# Designing an antibody Fv against a Bacillaceae phycobilisome protein

The target is a phycobilisome protein from Bacillaceae, or possibly one domain of it: MIDIGKKYEEVISRSVKEIFVKYPELDEKFGERGRQKCYEDNVYHFQYLETSAGLGSAKVFTDYALWLNSVLVSRGMSTDHLIDNFRSIITALEAHPEVENGDKFTDHLHQAIYALEESDGTEEVDRPSL

The starting antibody Fv, numbered sequentially along each chain: VH: QVQLQQSGPELVRPGASVKISCKASGYTKTAYGANWVKQRPGQGLEWIGWINIPSGDTKYNEKFKGKATLTVDKSSSTAFMQLSSLTSEDSAVYFCATRNDGLDEYWGQGTTVTVSS VL: DIVMTQAAFSNPVTLGTSASISCRSSKSVLLKDGVNKLYWYLQRPGQSPQLLIYRASNRASGVPDRFSGSGSGTDFALRISRVEAEDVGVYYCGQRFKYPRTFGTGTKLELK

Predicted structure:
């Protein structure tokens, strides 16, 4: 059984660092536990990215993104926080060409950003199964 | 600079069908979705529907179900709208509008459809 | 369907002065995260619509800072400071809160 957090550790760590550079107020608001939760969320992002890449379709990942956004918004985050997390992963993947399926992950991340920007107020999305 | 190119004007008879194309030019980046909009002469804008270009998934304004069919050619990233069973009420300019994963939006030049008996 | 209401004509303005265009929706277009799904477009004579303002108050790329959007929920306005000749055309508001996406009937900017 492969630990996704370990497999993508460098990309995830780079993405989390970039998020807190852009949003330093998140560190003030949530502290060390907030950084750990951000890391855990990014582990989930890669679990769903691996599933969507294996299926050859972005649908699992975009449904996950829509579901996660609804959860984060209910906790006081904005949709822009999730979008910027996905953009930071794209940037980190560009710096790590050794990551297998990096091009597929990047494509699915772009499709999820598009879906988050296109979503309307009437959509309800269940968490996709892994 | 992203520009959308739509197919040229159509003069057709009642009862016929027409298929309009919409393709980005000037860039090779993938468009992720296309919206289609109708504008009758001297009138406002009316949303027809939307298509997700990677997946082919669609959403339609109920008013246009059975009239408009949205499709995509994934290999060329070209969006299409077919209008069927044309009547004089379908005489209009039809626009496509696309976005990538940014917030800016680009519109085609419009395609004039004239239904004449 | 959400009905978007606009007056057919703006108050006439002199070049270099300001104009304001109103839009009202029949239902709130405010999402739970505080985002208004309200968009402004300009259609110049003989041209396609152009997105000016997204999410009620954000200028699209390349749109001059003399354009500003305001409002929330059901009542919105587009303000144009220092009106120029190129600003002549029909201004539409549109909502993306609920399907079907709908537009206002358009407000023609009228010069004195």
């Amino acid at each position: 059984m492969i630990d996704i957090g370990k497999k993508y550790e460098e990309v995830i760590s780079r993405s989390v660092k970039e998020i807190f550079v852009k949003y330093p107020e998140l560190d003030e608001k949530f502290g060390e536990r907030g950084r750990q939760k951000c890391y855990e969320d990014n582990v989930y992002h890669f679990q769903y990215l691996e599933t969507s890449a294996g299926l050859g379709s972005a649908k699992v990942f975009t449904d996950y993104a829509l579901w996660l956004n609804s959860v984060l918004v209910s906790r006081g985050m904005s949709t822009d926080h999730l979008i910027d997390n996905f953009r930071s992963i794209i940037t980190a993947l560009e710096a790590h060409p050794e990551v297998e399926n990096g091009d597929k992950f990047t494509d699915h991340l772009h499709q999820a950003i598009y879906a988050l920007e296109e979503s309307d107020g009437t959509e309800e999305v269940d968490r996709p199964s892994l | 600079q992203v520009q959308l190119q739509q197919s040229g004007p159509e003069l057709v008879r009642p009862g016929a069908s027409v298929k309009i194309s919409c393709k980005a030019s000037g860039y090779t980046k993938t468009a992720y979705g296309a919206n289609w909009v109708k504008q009758r002469p001297g009138q406002g804008l009316e949303w027809i529907g939307w298509i997700n270009i990677p997946s082919g998934d669609t959403k339609y304004n109920e008013k246009f179900k059975g009239k408009a069919t949205l499709t995509v050619d994934k290999s060329s990233s070209t969006a299409f709208m077919q209008l069927s069973s044309l009547t004089s009420e379908d005489s209009a300019v039809y626009f496509c509008a696309t976005r990538n994963d940014g917030l800016d939006e680009y519109w085609g030049q419009g395609t004039t459809v004239t239904v004449s008996s | 369907d959400i009905v978007m209401t606009q007056a057919a004509f703006s108050n006439p303005v002199t070049l270099g002065t300001s104009a304001s265009i109103s839009c009202r929706s029949s239902k709130s277009v405010l999402l739970k995260d505080g985002v208004n799904k309200l968009y402004w477009y300009l259609q110049r004579p003989g041209q396609s619509p152009q997105l000016l303002i997204y999410r009620a108050s954000n200028r699209a790329s390349g749109v001059p800072d003399r354009f500003s959007g305001s409002g929330s929920g059901t009542d919105f306005a587009l303000r144009i400071s220092r009106v120029e000749a190129e600003d002549v055309g029909v201004y539409y508001c549109g909502q993306r809160f609920k399907y079907p996406r709908t537009f206002g009937t358009g407000t023609k900017l009228e010069l004195k």

Every structure and outcome here is a computed prediction, with no experiment behind it.

## 1. Heavy R99S

Let's begin in CDR-H3, where heavy Arg99 forms salt bridges with the target's Glu117 and Glu118 and rests against Tyr114. The predicted outcome of R99S is a loss of binding, so the starting sequence remains our working design.

Serine only grazes Tyr114, and heavy Asp101 loses its hydrogen bonds to the target's Arg87 and His110. Some contacts appear elsewhere, but they probably cannot replace a long, positive side chain between two glutamates.

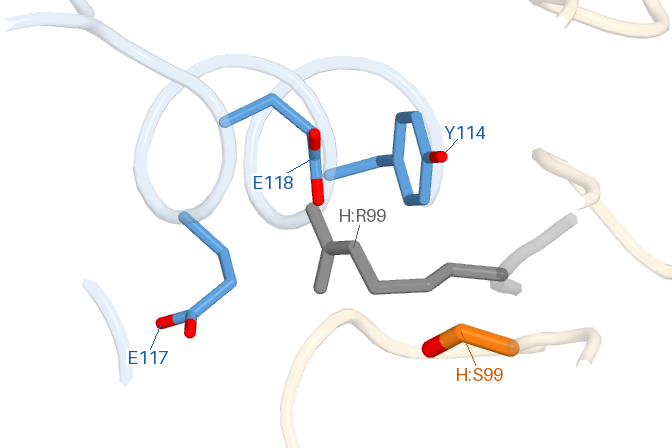
Heavy R99S beside the target's Tyr114, Glu117 and Glu118, with the old side chain gray, the new one orange and target residues blue. The close-ups each come from a single predicted structure, whose polar contacts are dashed; the text counts only contacts that most of the models share.

## 2. Heavy G33D + light D33Q

Heavy Gly33, in CDR-H1, makes faint contact with the target's Tyr114. Light Asp33, in CDR-L1, lies against the target's Val73 and hydrogen-bonds to Thr79. Computed against the working design, this pair is strongly negative for binding, and we set it aside.

The pose shifts. Heavy Asp33 now bonds to Tyr114 while heavy Trp50 stops doing so, and the new negative charge sits near the target's Glu118. Light Gln33 keeps Val73 but loses Thr79. Repulsion is a plausible cause, though we cannot separate the two mutations.

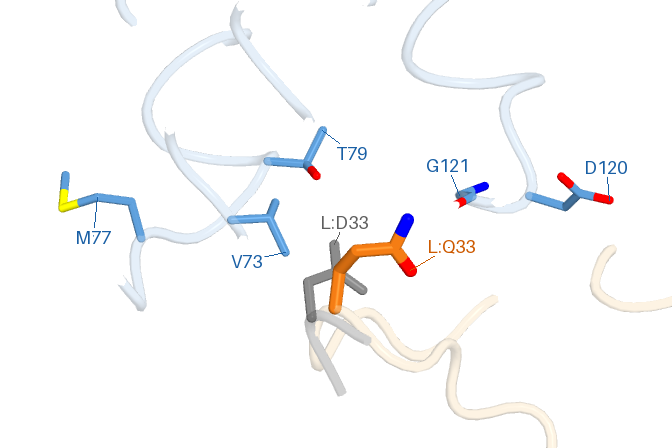
Light D33Q with the target's Val73, Met77, Thr79, Asp120 and Gly121.

## 3. Heavy R99L + light R96G

We return to heavy Arg99 and its glutamate partners, and also mutate light Arg96, a CDR-L3 residue that just brushes the target's Glu118 and Asp120. The predicted call is much worse, and neither mutation is kept.

No reliable pose emerges, so we have no new contacts to inspect. Leucine offers bulk without charge, and the pair removes two arginines facing an acidic surface, which may be the difficulty.

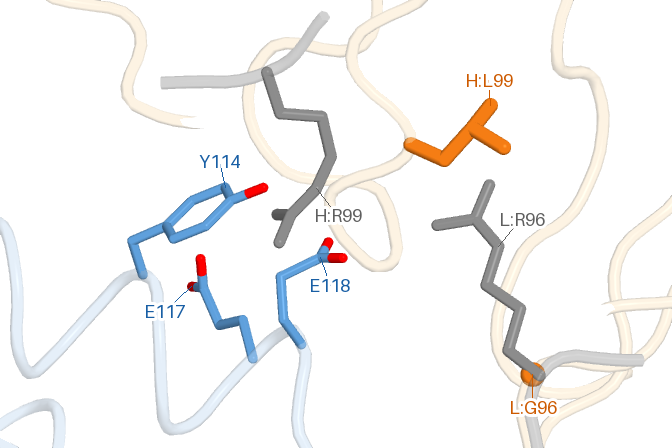
Heavy R99L + light R96G, laid onto the earlier pose, with the target's Tyr114, Glu117 and Glu118.

## 4. Heavy K59N + heavy R99D

Heavy Lys59, in CDR-H2, is at the edge of contact with the target's Glu123. This variant neutralizes it and reverses the charge of heavy Arg99, the partner of Glu117 and Glu118. The expected outcome is a large loss of binding, so our working design stands.

Again, the complex cannot be placed with confidence. Aspartate would presumably repel the glutamates that arginine attracts. K59N may contribute, but serine, leucine and aspartate at heavy 99 all fit a preference for positive charge.

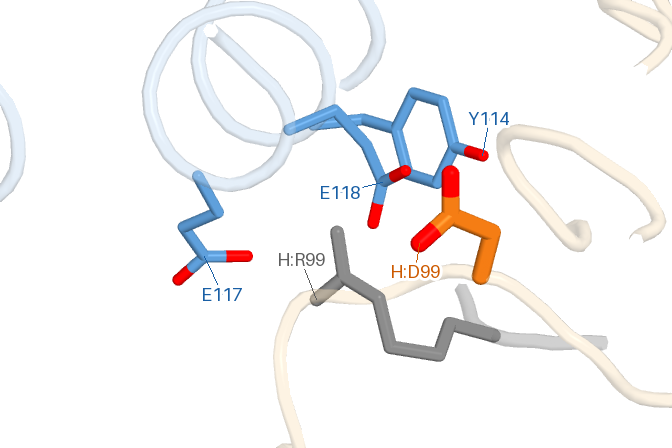
Heavy R99D, laid onto the earlier pose, with the target's Tyr114, Glu117 and Glu118.

## 5. Light L31H + light Y99F

Now we turn to the loop near the target's C-terminus. Light Leu31, in CDR-L1, skims its Asp120 and Gly121, while light Tyr99, in CDR-L3, leans on Asp120. The computed comparison is positive for binding, and this becomes our working design.

Light Phe99 stays against Asp120 and adds a hydrogen bond through its own backbone, while light His31 hardly reaches Gly121. Light Asp33 packs more closely on the target's Thr79, but light Lys37 and Lys98 lose contacts. The loops may simply settle better together; the contacts do not clearly explain the gain or assign it to either mutation.

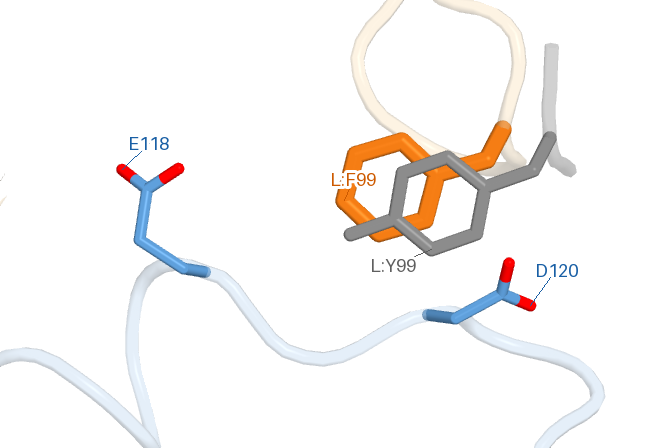
Light Y99F with the target's Glu118 and Asp120.

## 6. Light F97H

Light Phe97, in CDR-L3, covers the target's Gly121 and Thr122, and its backbone hydrogen-bonds to that of Gly121. For F97H, the predicted call is worse, and we keep phenylalanine.

Histidine loses both the packing and the bond, retaining only a glancing contact with Asp120. Light Arg55 and Arg101 gain polar contacts with the target's glutamates, apparently too little to compensate. Notice that a side-chain mutation can cost a backbone bond, perhaps because the larger, nonpolar ring holds the two loops in register.

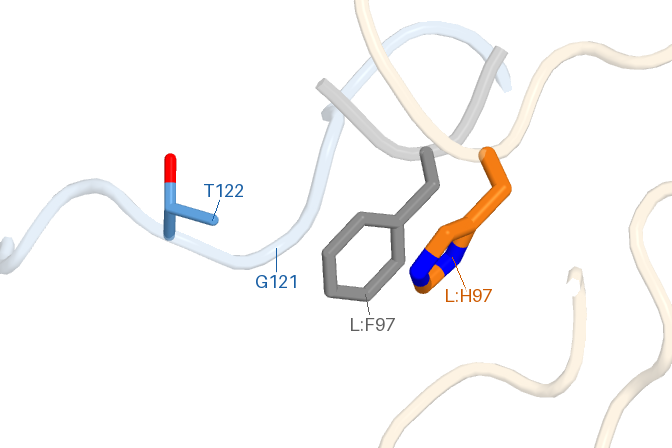
Light F97H with the target's Gly121 and Thr122.

## 7. Heavy G102R

Back in CDR-H3, heavy Gly102 has only marginal contact with the target's Arg87 and Glu117. The modelled outcome of G102R is a gain in binding, and we carry it forward.

The new arginine packs against Arg87, despite their like charges. Arginines can stack their flat ends, and nearby heavy Asp101 might temper the repulsion. The added contact surface may outweigh the electrostatic cost, although charge alone would suggest the opposite result.

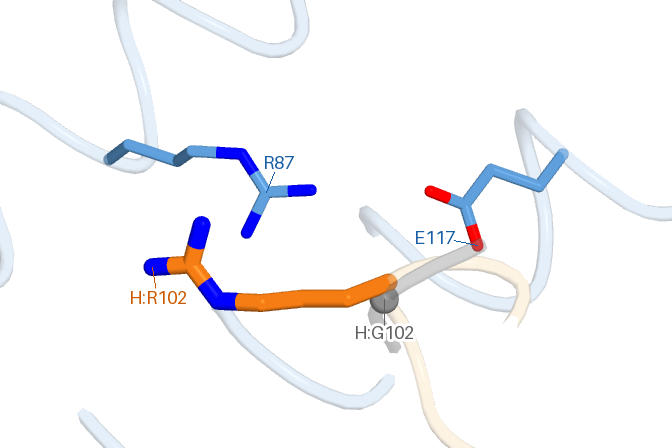
Heavy G102R with the target's Arg87 and Glu117.

## 8. Light K37F

In the current model, light Lys37 in CDR-L1 again hydrogen-bonds to the backbone of the target's Glu117, near the end of a helix. Computed against the working design, K37F is sharply negative for binding, so lysine stays.

The prediction finds no dependable pose. A helix ends in exposed carbonyl oxygens, which suit lysine's positive tip. Phenylalanine cannot donate that bond, and its rigid ring may also crowd the site.

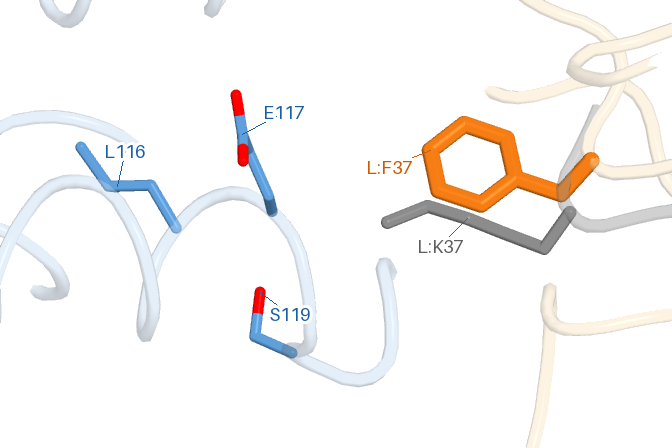
Light K37F with the target's Leu116, Glu117 and Ser119.

## 9. Heavy P54N + light K32R

Heavy Pro54, in CDR-H2, sits against the target's Gln111, and light Lys32, in CDR-L1, only just reaches Val73. The predicted call for this pair is far worse, and we drop both.

Light Arg32 packs on Val73, and the heavy chain gains hydrogen bonds to the target's Tyr114. However, heavy Asn54 largely lets go of Gln111, and light Phe97 no longer packs on Gly121. Losing proline's rigidity could matter, but these mixed changes do not account for so large a drop.

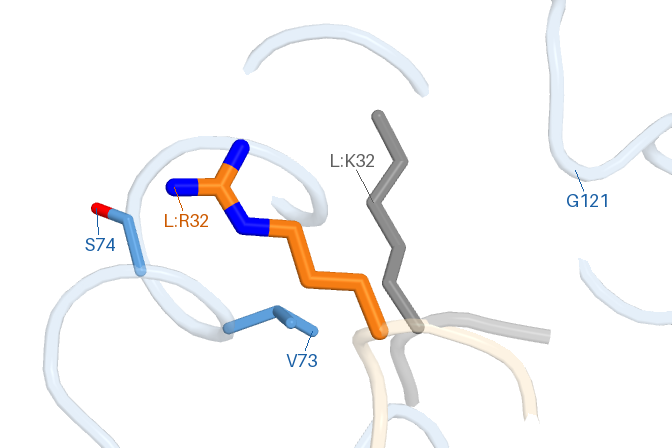
Light K32R with the target's Val73, Ser74 and Gly121.

## 10. Heavy D101N + light R101Y

Heavy Asp101 hydrogen-bonds to the target's Arg87 and His110 and nestles against Ile113 and Tyr114. Light Arg101, in CDR-L3, forms a salt bridge with Glu118. The predicted outcome is a large loss of binding, leaving the working design unchanged.

Heavy Asn101 preserves the hydrogen bonds but trades packing on Ile113 and Tyr114 for His110. Light Tyr101 hydrogen-bonds to Glu118, while heavy Arg102 leaves Arg87. Both mutations remove a charge that complements the target, and neutral hydrogen bonds seem a poor substitute at one or both sites.

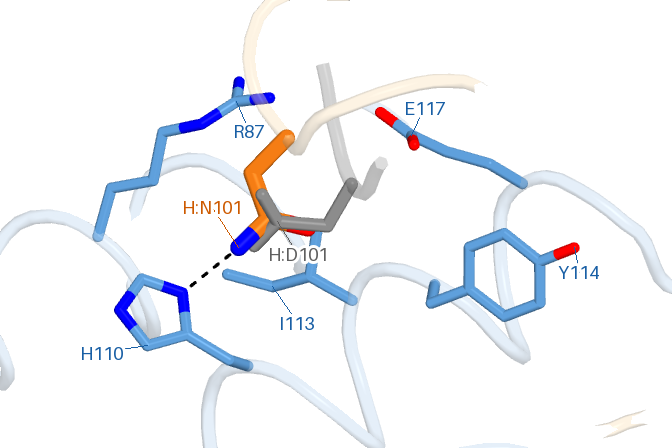
Heavy D101N with the target's Arg87, His110, Ile113, Tyr114 and Glu117.

## 11. Light D33W + light R96G

Light Asp33 contacts the target's Val73 and Thr79, hydrogen-bonding to the latter, and light Arg96 now has a salt bridge with Glu118. The computed result is positive for binding, and both mutations enter the working design.

Tryptophan spreads across the target's Leu66, Asn69, Ser70, Val73, Leu116 and Ser119, and hydrogen-bonds to Ser70. Light His31 gains hydrogen bonds to Ser119 too. Light Gly96 makes no lasting contact, and heavy Arg99 gives up Tyr114 and Glu117.

Burying a broad ring on this partly hydrophobic patch is the likeliest explanation, although glycine may help the loops adjust. Since R96G is tolerated here, R99L looks the more probable cause of the loss in variant 3.

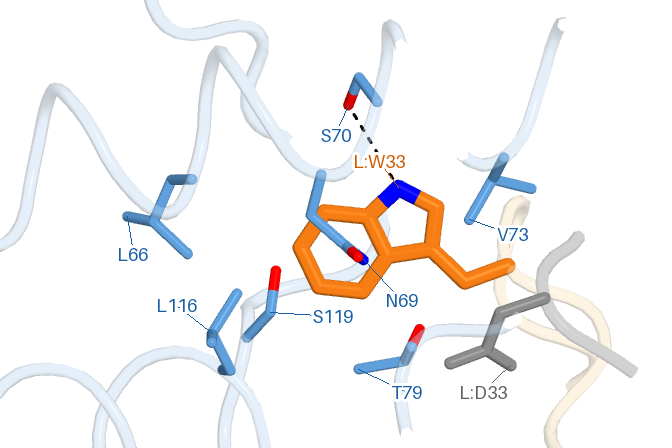
Light D33W with the target's Leu66, Asn69, Ser70, Val73, Thr79, Leu116 and Ser119.

## 12. Heavy Y32L + light H31V

Heavy Tyr32, in CDR-H1, lies along the target's His110, Gln111 and Tyr114. Light His31 hydrogen-bonds to the side chain and backbone of Ser119 and packs against Gly121. The predicted call is much worse, so we retain both rings.

This variant yields no trustworthy pose. Leucine lacks tyrosine's flat face, and valine's side chain cannot make histidine's hydrogen bonds. Either change could be responsible, or weakening both sides of the interface together may be too much.

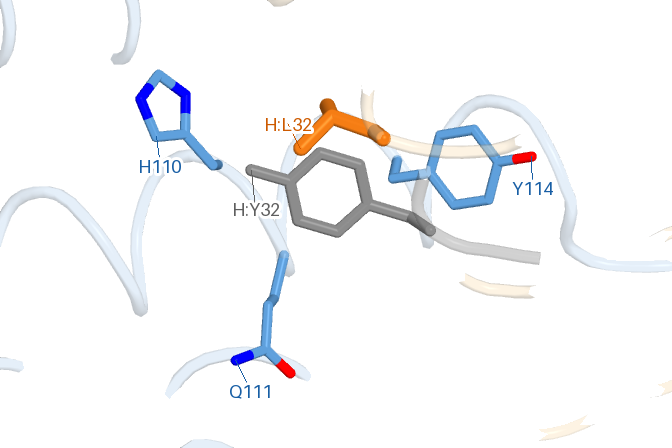
Heavy Y32L with the target's His110, Gln111 and Tyr114.

## 13. Heavy D101N + light W33Y

Heavy Asp101 now has a salt bridge with the target's Arg87, alongside its hydrogen bonds and packing. Light Trp33 occupies the patch around Leu66, Ser70 and Val73. The expected outcome of this pair is a large loss of binding, and we keep neither.

The binder's position is again uncertain. Asparagine cannot form the salt bridge, and tyrosine would probably cover less of the patch. D101N has now appeared in two unfavorable variants, which casts suspicion on it, but neither tests it alone.

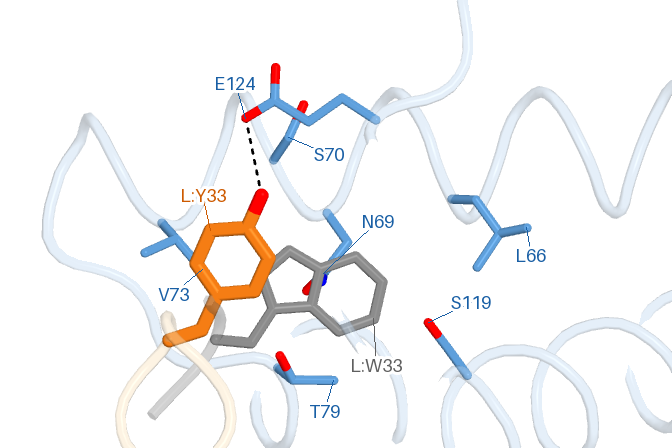
Light W33Y with the target's Leu66, Asn69, Ser70, Val73, Thr79, Ser119 and Glu124.

## 14. Light F97L + light F99L

Light Phe97 holds the target's Gly121 through packing and a backbone hydrogen bond, while light Phe99 now only brushes Asp120. Computed against the working design, the pair is strongly negative for binding, and both phenylalanines stay.

Light Leu97 loses the bond and scarcely meets the loop, and light Leu99 has no consistent contact. Farther away, heavy Asp101 loses its salt bridge with the target's Arg87. Taken with F97H, this suggests that light 97 needs a ring that is both broad and nonpolar, though F99L may share the blame.

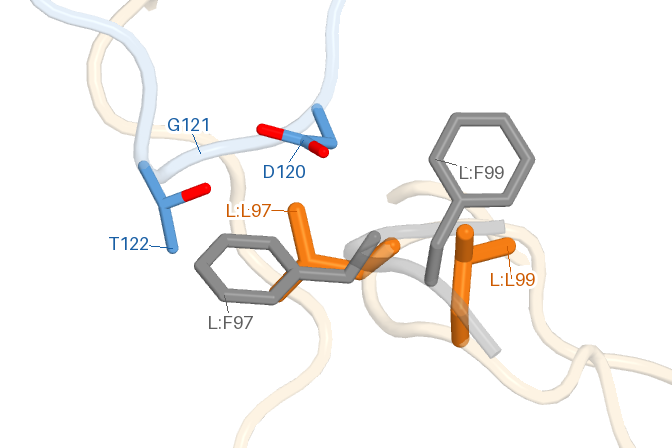
Light F97L + light F99L with the target's Asp120, Gly121 and Thr122.

## What this target wants from a binder

Our best design is variant 11, carrying heavy G102R with light L31H + D33W + R96G + Y99F. It has a confidently modelled interface and is predicted to bind far better than the start.

Its sequence is: VH: QVQLQQSGPELVRPGASVKISCKASGYTKTAYGANWVKQRPGQGLEWIGWINIPSGDTKYNEKFKGKATLTVDKSSSTAFMQLSSLTSEDSAVYFCATRNDRLDEYWGQGTTVTVSS VL: DIVMTQAAFSNPVTLGTSASISCRSSKSVLHKWGVNKLYWYLQRPGQSPQLLIYRASNRASGVPDRFSGSGSGTDFALRISRVEAEDVGVYYCGQGFKFPRTFGTGTKLELK

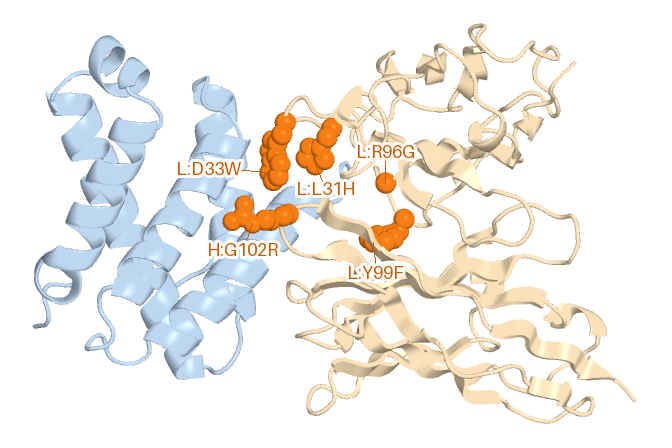
The whole final complex, with the target pale blue, the binder pale orange and side chains that differ from the start shown as orange spheres.

Along the target's helix from His110 to Glu118, the predictions favor packing combined with complementary charge. Heavy Tyr32 and Trp50 set aromatic rings against Tyr114, and heavy Pro54 meets Gln111. Heavy Arg99 and light Arg101 pair with Glu118, while light Lys37 donates hydrogen bonds to the backbone at the helix end. Beside the target's Arg87, the favored arrangement is an acid at heavy 101 and an arginine at heavy 102.

On the patch around the target's Leu66, Val73 and Leu116, the predictions favor tryptophan at light 33. Along the target's following loop, they favor a hydrogen-bonding histidine at light 31 for Ser119, and phenylalanine at light 97 for Gly121.

They disfavor removing the charges at heavy 99 and light 37, and probably at heavy 101 and light 101, as well as placing acids near Glu118 or shrinking the aromatic contacts. The case is clearest for heavy 99, heavy 102, light 37 and light 97, each mutated alone; the other preferences are inferred from paired mutations and modelled contacts.